# Reading a minibinder interface on a Bermanella GST domain

How do you grip a surface where exposed backbone and small polar side chains sit among leucines, an aromatic ring and charged groups? A binder must cover the greasy parts while giving partners to the polar groups it buries. That is the problem posed by this site on a GST N-terminal domain-containing protein from Bermanella.

Target sequence: MEKVASGLTLYVSDTCPYCTKVKKQVKHLNIPLTIKNLDRCHIYQKELLSGGGKAQVPCLKIDRSKGVEWVYRSEQIANYMDKKFQPKAKQRQLERASG

Starting binder, 63 residues in three helices: SSDDEAALAFYRIFARNPEARREFLREVERAMAAAGGEEAFNDPSLYALRVRFARRWLRRHRQ

Co-folded model of the target and the binder:
């Protein structure tokens, strides 16, 4: 299996408006990641529960060299993506507005 | 946990039952409106709704 260059996997469901919002952000920022839709595959459901500990979507799986991080809640996922993938000038503006 | 077992059941119910899908989407719309919109009805709220829906569905449609 090929490793996704970003190390990011997004678990979603079609009945989730927050998943739709995060997916739009992924497209807007052109973020390279794998999307796993729970509606179509119970294996993805099991991955999410056994790995992340909760069958809640959206959830971002972040593969790191020393482990895996699981980020739940759409707001936290969106903040991570903005911080990592937005241009630096926009990033500083967003940080000032948040602080 | 038993909530996570219900959440897993929800995704199977949703995939296999168009009527369950329609019923759940109506419940989401109502719950979101009652809470005052997407900002007030957050990810844990939706998770809880899935759990409750799945438990109710299974009681009605035992298999």
């Amino acid at each position: 299996m090929e490793k996704v260059a970003s190390g990011l996997t997004l678990y979603v469901s079609d009945t989730c408006p927050y998943c739709t919002k995060v997916k739009k952000q992924v497209k807007h920022l052109n973020i390279p990641l794998t999307i796993k839709n729970l509606d179509r595959c119970h294996i993805y459901q099991k991955e999410l529960l056994s790995g992340g500990g909760k069958a809640q979507v959206p959830c971002l799986k972040i593969d790191r060299s020393k482990g895996v991080e699981w980020v739940y809640r759409s707001e936290q996922i969106a903040n991570y993506m903005d911080k990592k993938f937005q241009p630096k000038a926009k990033q500083r503006q967003l940080e000032r507005a948040s602080g | 946990s038993s909530d996570d077992e219900a959440a897993l059941a929800f995704y199977r119910i949703f995939a296999r039952n168009p009527e369950a899908r329609r019923e759940f989407l109506r419940e989401v719309e109502r719950a979101m409106a009652a809470a005052g919109g997407e900002e007030a009805f957050n990810d844990p709220s939706l998770y809880a709704l899935r759990v409750r829906f799945a438990r109710r569905w299974l009681r009605r449609h035992r298999q």

Every structure and outcome here is computed, and no binding has been measured. Each mutant is made from, and compared with, the current lead, which begins as the starting design. Substitutions are always in the binder.

## Helix 1 and the approach to helix 3

Binder Ala7 only grazes target Ala55. What does p.Ala7Phe do?

Prediction: The mutant comes out behind, with no reliable binding pose. The ring may be too bulky for this space.

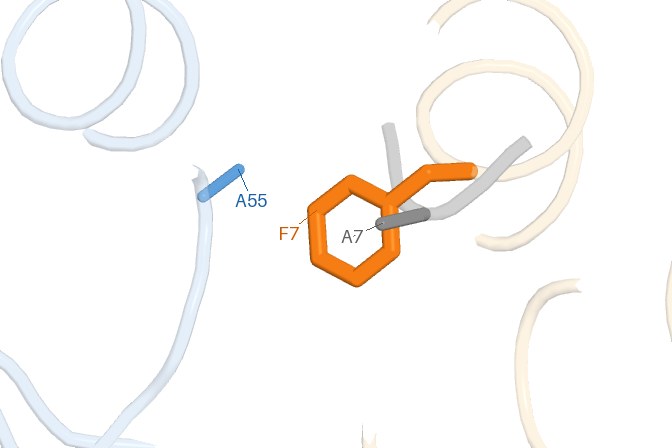
The p.Ala7Phe substitution beside target Ala55, with the old side chain gray, the new one orange and target residues blue. In every panel, a dashed line is a polar contact in that particular model; the text follows the consensus of the predictions, so the two can differ.

Binder Glu38 rests on target Tyr18, while Ala15 brushes target Asp39 and Asn42 brushes target Tyr18 and Arg73. How does p.Ala15Leu/p.Glu38Ala/p.Asn42Tyr fare?

Prediction: A weaker binder is expected. Its placement is uncertain, so contacts cannot say which substitution matters.

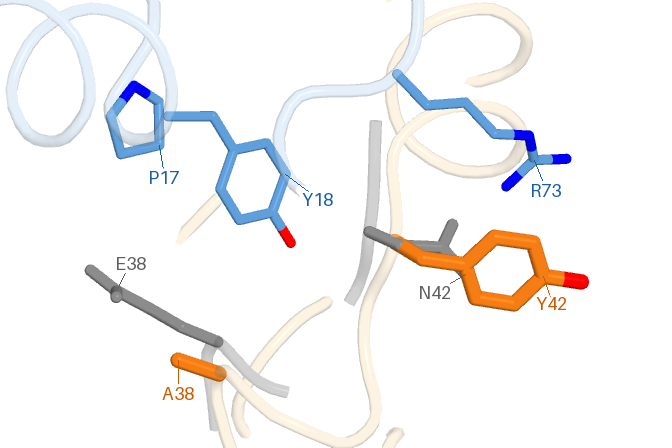
The p.Glu38Ala/p.Asn42Tyr pair near target Pro17, Tyr18 and Arg73.

## Helix 3 and the target's polar groups

Binder Pro44 lies against target Arg73. What happens with p.Pro44Asp?

Prediction: Binding is predicted to improve greatly, and this mutant becomes the current lead. Asp44 forms a salt bridge with target Arg73 and a hydrogen bond with Gln56, neither possible for proline's side chain. This polar match probably drives the gain, although other contacts shift too: binder Arg50 now hydrogen-bonds to target Thr15.

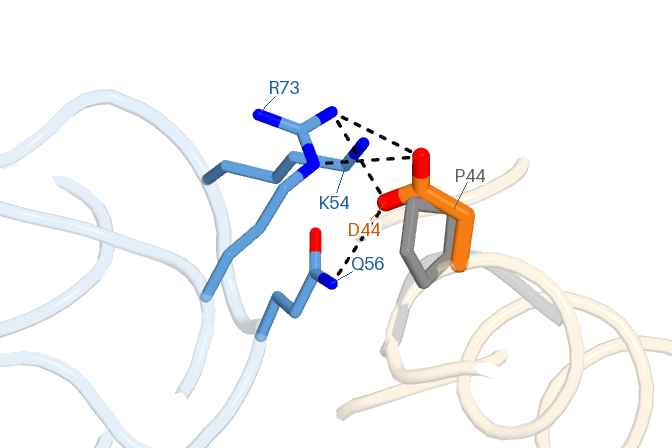
The p.Pro44Asp substitution with target Lys54, Gln56 and Arg73.

Binder Asp43 hydrogen-bonds to target Ser74 and Gln56, Leu46 covers target Cys16 and Tyr18, and Leu25 skims target Thr15. What about p.Leu25Glu/p.Asp43Ala/p.Leu46Ile?

Prediction: It falls far behind, without a dependable pose. Alanine lacks the carboxylate that pairs with Ser74, which is one possible cause among three.

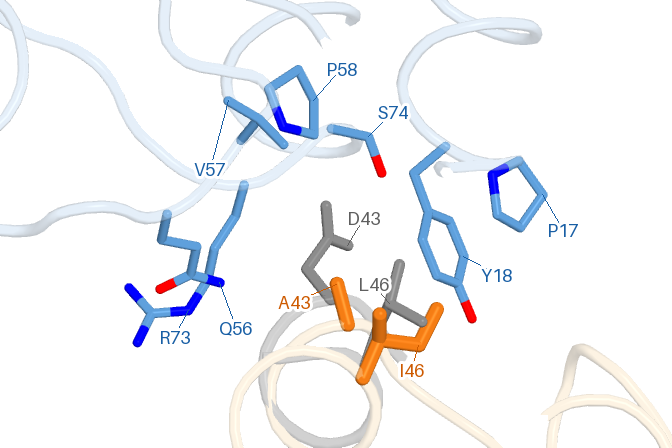
The p.Asp43Ala/p.Leu46Ile pair, laid onto the earlier pose, near target Tyr18, Arg73 and Ser74.

Binder Asn42 makes a backbone hydrogen bond with target Tyr18, Asp43 holds target Ser74, and Arg50 holds target Thr15. How does p.Asn42Gly/p.Asp43Glu/p.Arg50Pro compare?

Prediction: Expect a much weaker binder. Gly42 and Glu43 keep the Tyr18 and Ser74 bonds, but Pro50 has no lasting contact and may distort helix 3.

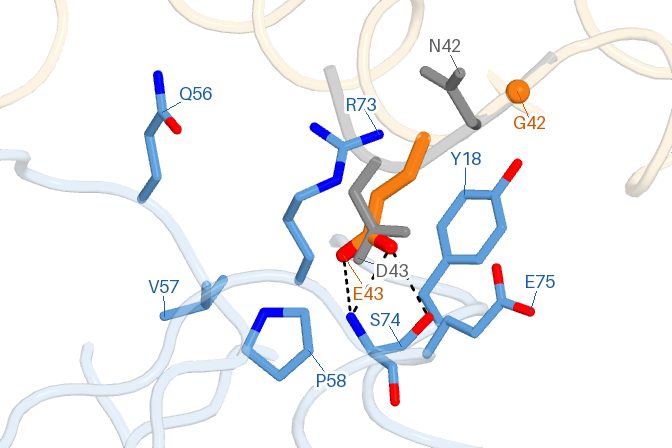
The p.Asn42Gly/p.Asp43Glu pair near target Tyr18, Arg73 and Ser74.

Binder Tyr11 lies across target Ser13, Leu38 and Gln45. With Asp43 and Arg50 bonded as before, what follows from p.Tyr11Arg/p.Asp43Glu/p.Arg50Leu?

Prediction: The computed binding is sharply impaired. Glu43 reproduces aspartate's contacts, but Arg11 loses target Ser13 while bonding to the Ala55 backbone, and Leu50 leaves Thr15. Either loss could contribute.

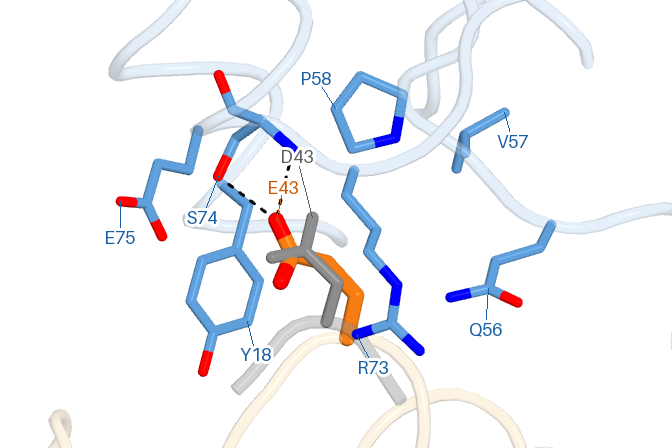
The p.Asp43Glu substitution near target Tyr18, Gln56, Arg73 and Ser74.

## The nonpolar contacts

Binder Leu8 meets target Gln45 and Ala55, Leu25 skims target Thr15, and Leu46 covers target Cys16 and Tyr18. What does p.Leu8Ser/p.Leu25Tyr/p.Leu46Tyr bring?

Prediction: This mutant comes out well behind. Tyr46 adds contacts with target Pro17 and the Thr15 backbone, but Ser8 hardly reaches Gln45, Tyr25 adds nothing, and hydrogen bonds vanish elsewhere. Local gains may be costing the wider fit.

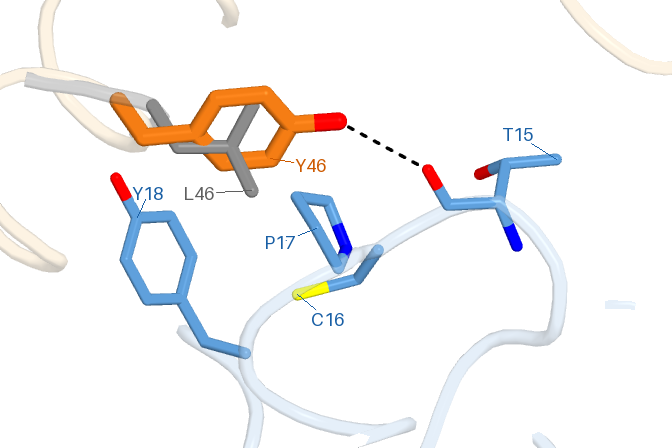
The p.Leu46Tyr substitution beside target Thr15, Cys16, Pro17 and Tyr18.

Binder Phe24 leans on target Thr15, Phe10 just reaches it, and Asp43 sits at target Ser74. Where does p.Phe10Tyr/p.Phe24Arg/p.Asp43Phe lead?

Prediction: It is expected to bind far more weakly, and it docks differently. Phe43 moves to target Ser13, Leu38 and Gln45, while Tyr10 hydrogen-bonds to target Asp39. A nonpolar ring plausibly suits aspartate's old site poorly.

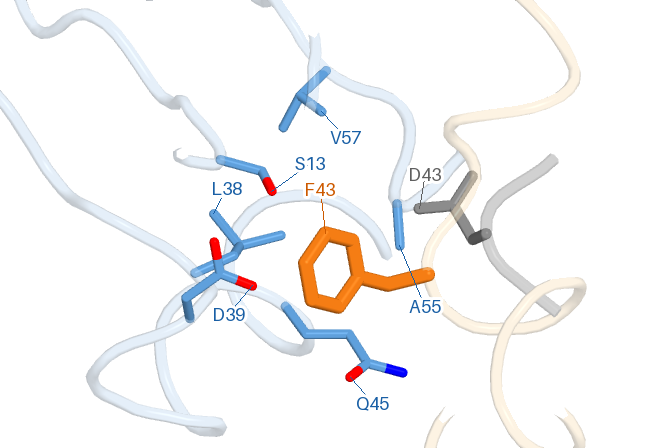
The p.Asp43Phe substitution near target Ser13, Leu38 and Gln45, with the old binder laid onto the new pose.

Binder Leu8 contacts target Gln45 and Ala55, Phe14 contacts target Thr15, and Asp44 pairs with target Arg73 and Gln56. What of p.Leu8Phe/p.Phe14Met/p.Asp44His?

Prediction: It trails by a wide margin, and no trustworthy pose emerges. Removing the negative charge opposite Arg73 is a likely contributor.

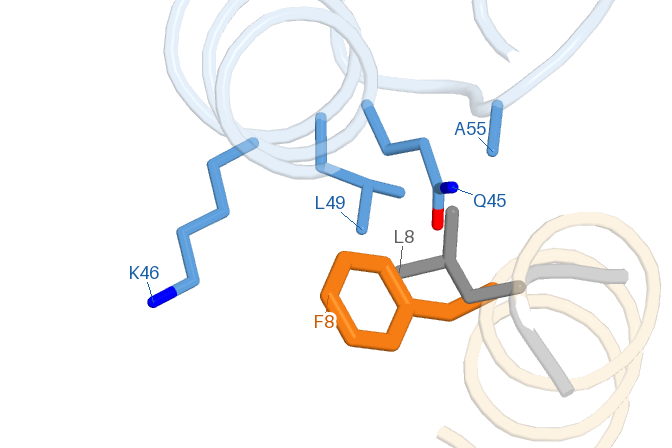
The p.Leu8Phe substitution near target Gln45, Lys46, Leu49 and Ala55.

Binder Tyr47 lies along target Lys54, Ala55 and Gln56, with Phe14 on target Thr15 and Leu46 on target Cys16 and Tyr18. How does p.Phe14Met/p.Leu46His/p.Tyr47Phe do?

Prediction: The mutant comes out ahead and becomes the current lead. His46 and Phe47 keep their predecessors' partners, suggesting that the tyrosine hydroxyl is dispensable, while Met14 makes no steady contact. Binder Arg50 gains a hydrogen bond to target Ser13, and Tyr11 reaches target Asp39. No single substitution can claim the credit.

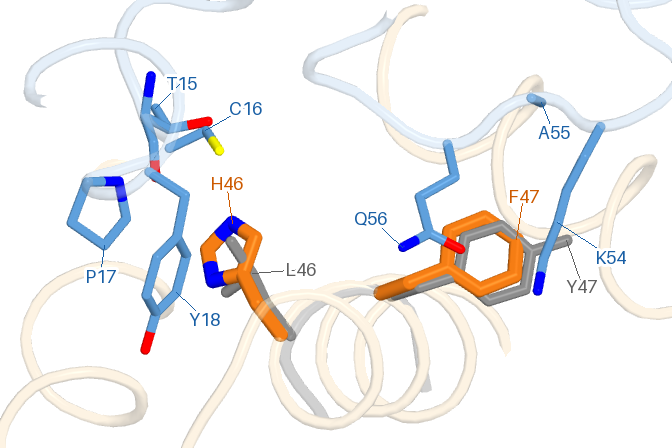
The p.Leu46His/p.Tyr47Phe pair near target Cys16, Tyr18, Lys54, Ala55 and Gln56.

## Helix 1 and the loop before helix 3

Binder Asp4 touches target Leu49 and bonds to the Ala55 backbone. Phe24 rests on target Thr15, and Asn42 now only grazes target Tyr18 and Arg73. What results from p.Asp4Asn/p.Phe24His/p.Asn42Gly?

Prediction: Binding is predicted to suffer greatly. With the pose unresolved, the contacts offer no explanation.

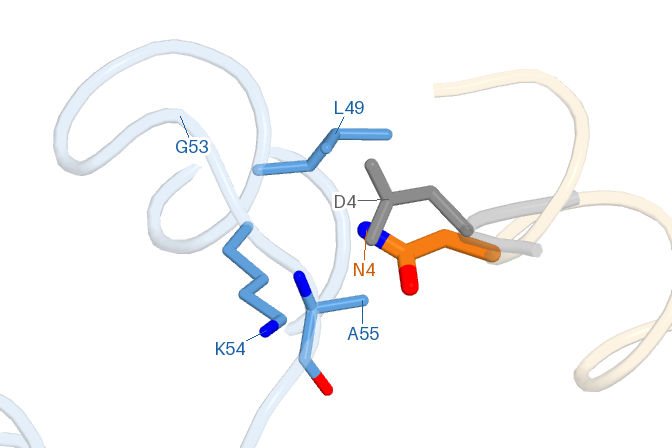
The p.Asp4Asn substitution, laid onto the earlier pose, near target Leu49, Gly53 and Ala55.

Binder Tyr11 now spans target Ser13, Leu38, Asp39 and Gln45. What does p.Tyr11Arg do alone?

Prediction: A far weaker binder is expected, with no convincing pose. Despite the nearby negative charge of Asp39, a flexible cation apparently cannot replace the ring's broad packing surface.

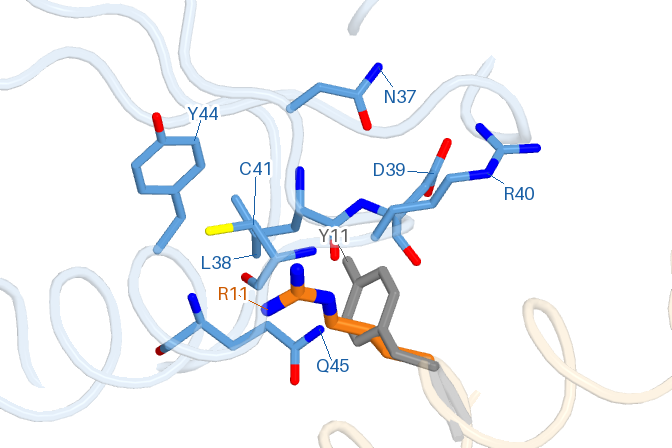
The p.Tyr11Arg substitution, laid onto the earlier pose, near target Leu38, Asp39 and Gln45.

Binder Asp4 bonds to target Ala55, Asp43 to target Ser74, and Arg50 to target Ser13 and Thr15. How does p.Asp4Asn/p.Asp43Glu/p.Arg50Thr fare?

Prediction: It lands far behind. Asn4 adds a bond to the target's Gly53 backbone and Glu43 keeps aspartate's partners, but Thr50 has no stable contact. Glutamate's extra length may strain the fit, though it is not tested alone.

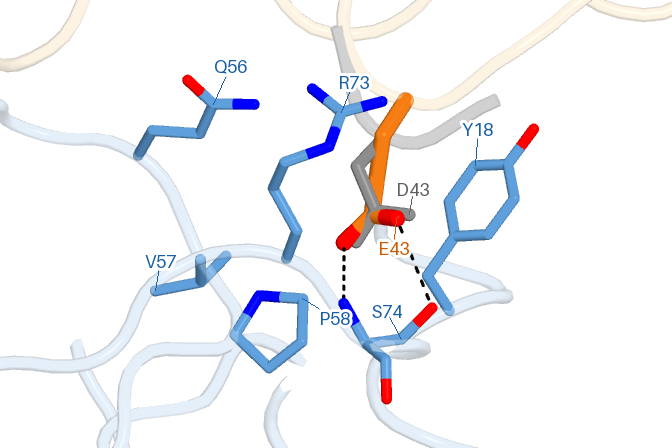
The p.Asp43Glu substitution near target Tyr18, Arg73 and Ser74.

Binder Asn42 sits in the loop, at the fringe of target Tyr18 and Arg73. What about p.Asn42Gly by itself?

Prediction: The substitution is predicted to impair binding severely, leaving the pose uncertain. Such slight contacts do not explain so large an effect.

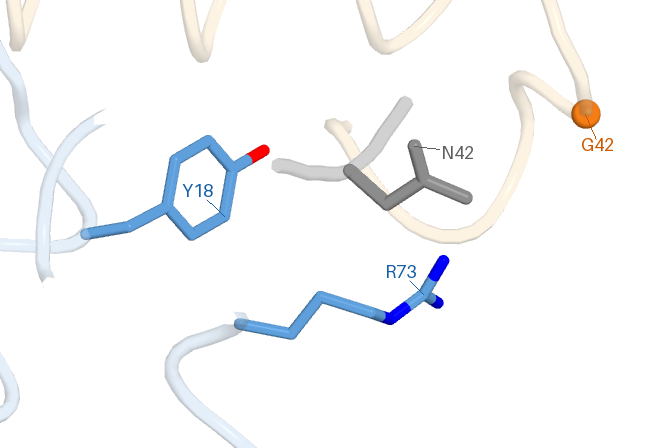
The p.Asn42Gly substitution, laid onto the earlier pose, beside target Tyr18 and Arg73.

## Contacts across the whole site

Binder Tyr11 covers the target's Leu38 patch, Arg21 touches target Thr15, and Asp44 pairs with target Arg73 and Gln56. What happens with p.Tyr11Arg/p.Arg21Leu/p.Asp44Thr?

Prediction: This one comes out far behind and lacks a reliable pose. Arg11 is already costly alone, and threonine cannot form the salt bridge.

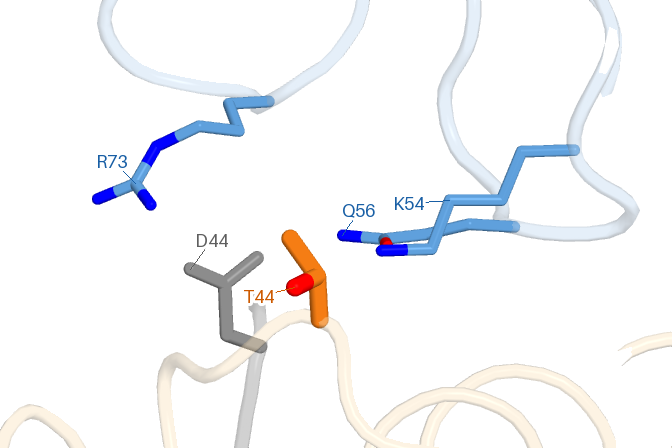
The p.Asp44Thr substitution, laid onto the earlier pose, near target Lys54, Gln56 and Arg73.

Binder Asp4 still bonds to target Ala55, Asn42 grazes target Tyr18 and Arg73, and Arg50 bonds to target Ser13 and Thr15. How does p.Asp4Asn/p.Asn42Gly/p.Arg50Thr compare?

Prediction: A stronger binder is expected, and it becomes the current lead. Asn4 bonds to the target backbone at both Gly53 and Ala55, perhaps because its amide can donate as well as accept. The backbones of binder Gly42 and Glu38 bond to target Tyr18, while Thr50 makes no steady contact. Each substitution has appeared in a losing mutant, so the benefit seems to depend on the combination.

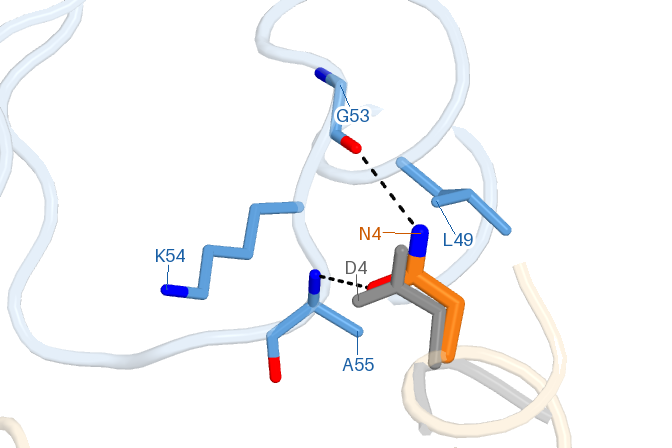
The p.Asp4Asn substitution beside target Leu49, Gly53, Lys54 and Ala55.

Binder Tyr11 covers target Ser13, Leu38 and Gln45, Ala15 has no regular partner, and Asp43 holds target Ser74. What does p.Tyr11Thr/p.Ala15Leu/p.Asp43Glu give?

Prediction: Modelled binding worsens greatly, and no pose is dependable. Threonine may be too small to replace the ring, though the other substitutions could share the cost.

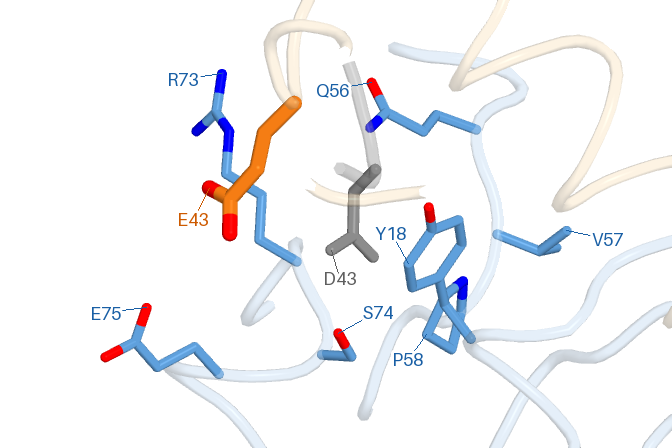
The p.Asp43Glu substitution, laid onto the earlier pose, near target Tyr18, Arg73 and Ser74.

Binder Tyr11 lies on target Leu38, Asp44 pairs with target Arg73, and Phe47 lines target Lys54 to Gln56. What follows from p.Tyr11Gln/p.Asp44Gln/p.Phe47Thr?

Prediction: The mutant finishes far behind, in a different pose. Gln11 bonds to target Asp39, Gln44's backbone to target Gln56, and Thr47 to target Gln45. These bonds apparently cannot repay the loss of two rings and a salt bridge.

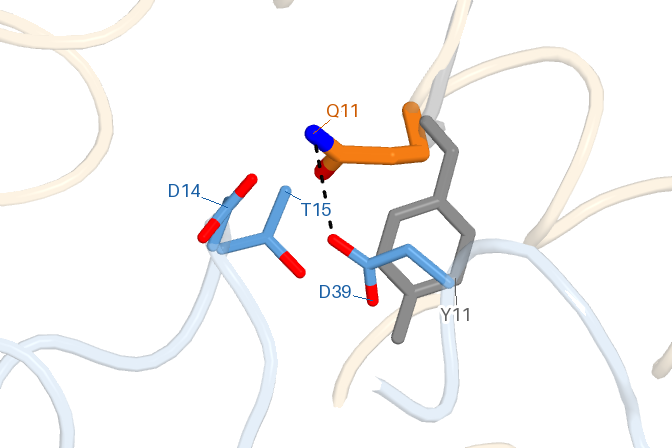
The p.Tyr11Gln substitution near target Asp14, Thr15 and Asp39, with the old binder laid onto the new pose.

## What the target asks of a binder

The best design carries p.Asp4Asn/p.Phe14Met/p.Asn42Gly/p.Pro44Asp/p.Leu46His/p.Tyr47Phe/p.Arg50Thr. It comes out far ahead of the start in the prediction, with a confidently modelled interface.

Final sequence: SSDNEAALAFYRIMARNPEARREFLREVERAMAAAGGEEAFGDDSHFALTVRFARRWLRRHRQ

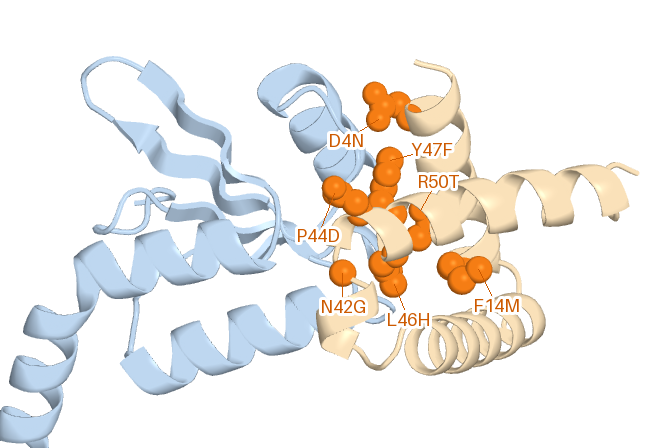
The final complex, with the target pale blue, the binder pale orange and side chains that differ from the start as orange spheres.

The predictions most clearly favor aspartate at binder position 44, facing target Arg73 and Gln56, and tyrosine at 11, over target Ser13, Leu38 and Gln45. They also favor keeping Asp43 at target Ser74: every mutant replacing it falls behind, even with glutamate, though always alongside other substitutions.

Around that core, the favored design has an aromatic ring at 47 along target Lys54 to Gln56, histidine at 46 against target Cys16 and Tyr18, and binder Arg21, Phe24 and Leu25 packed around target Thr15. Asn4 and Gly42 supply hydrogen bonds, but are favored only together with Thr50.

The predictions argue against a bulky ring at 7, arginine at 11, losing the charge at 44, and introducing Gly42 on its own.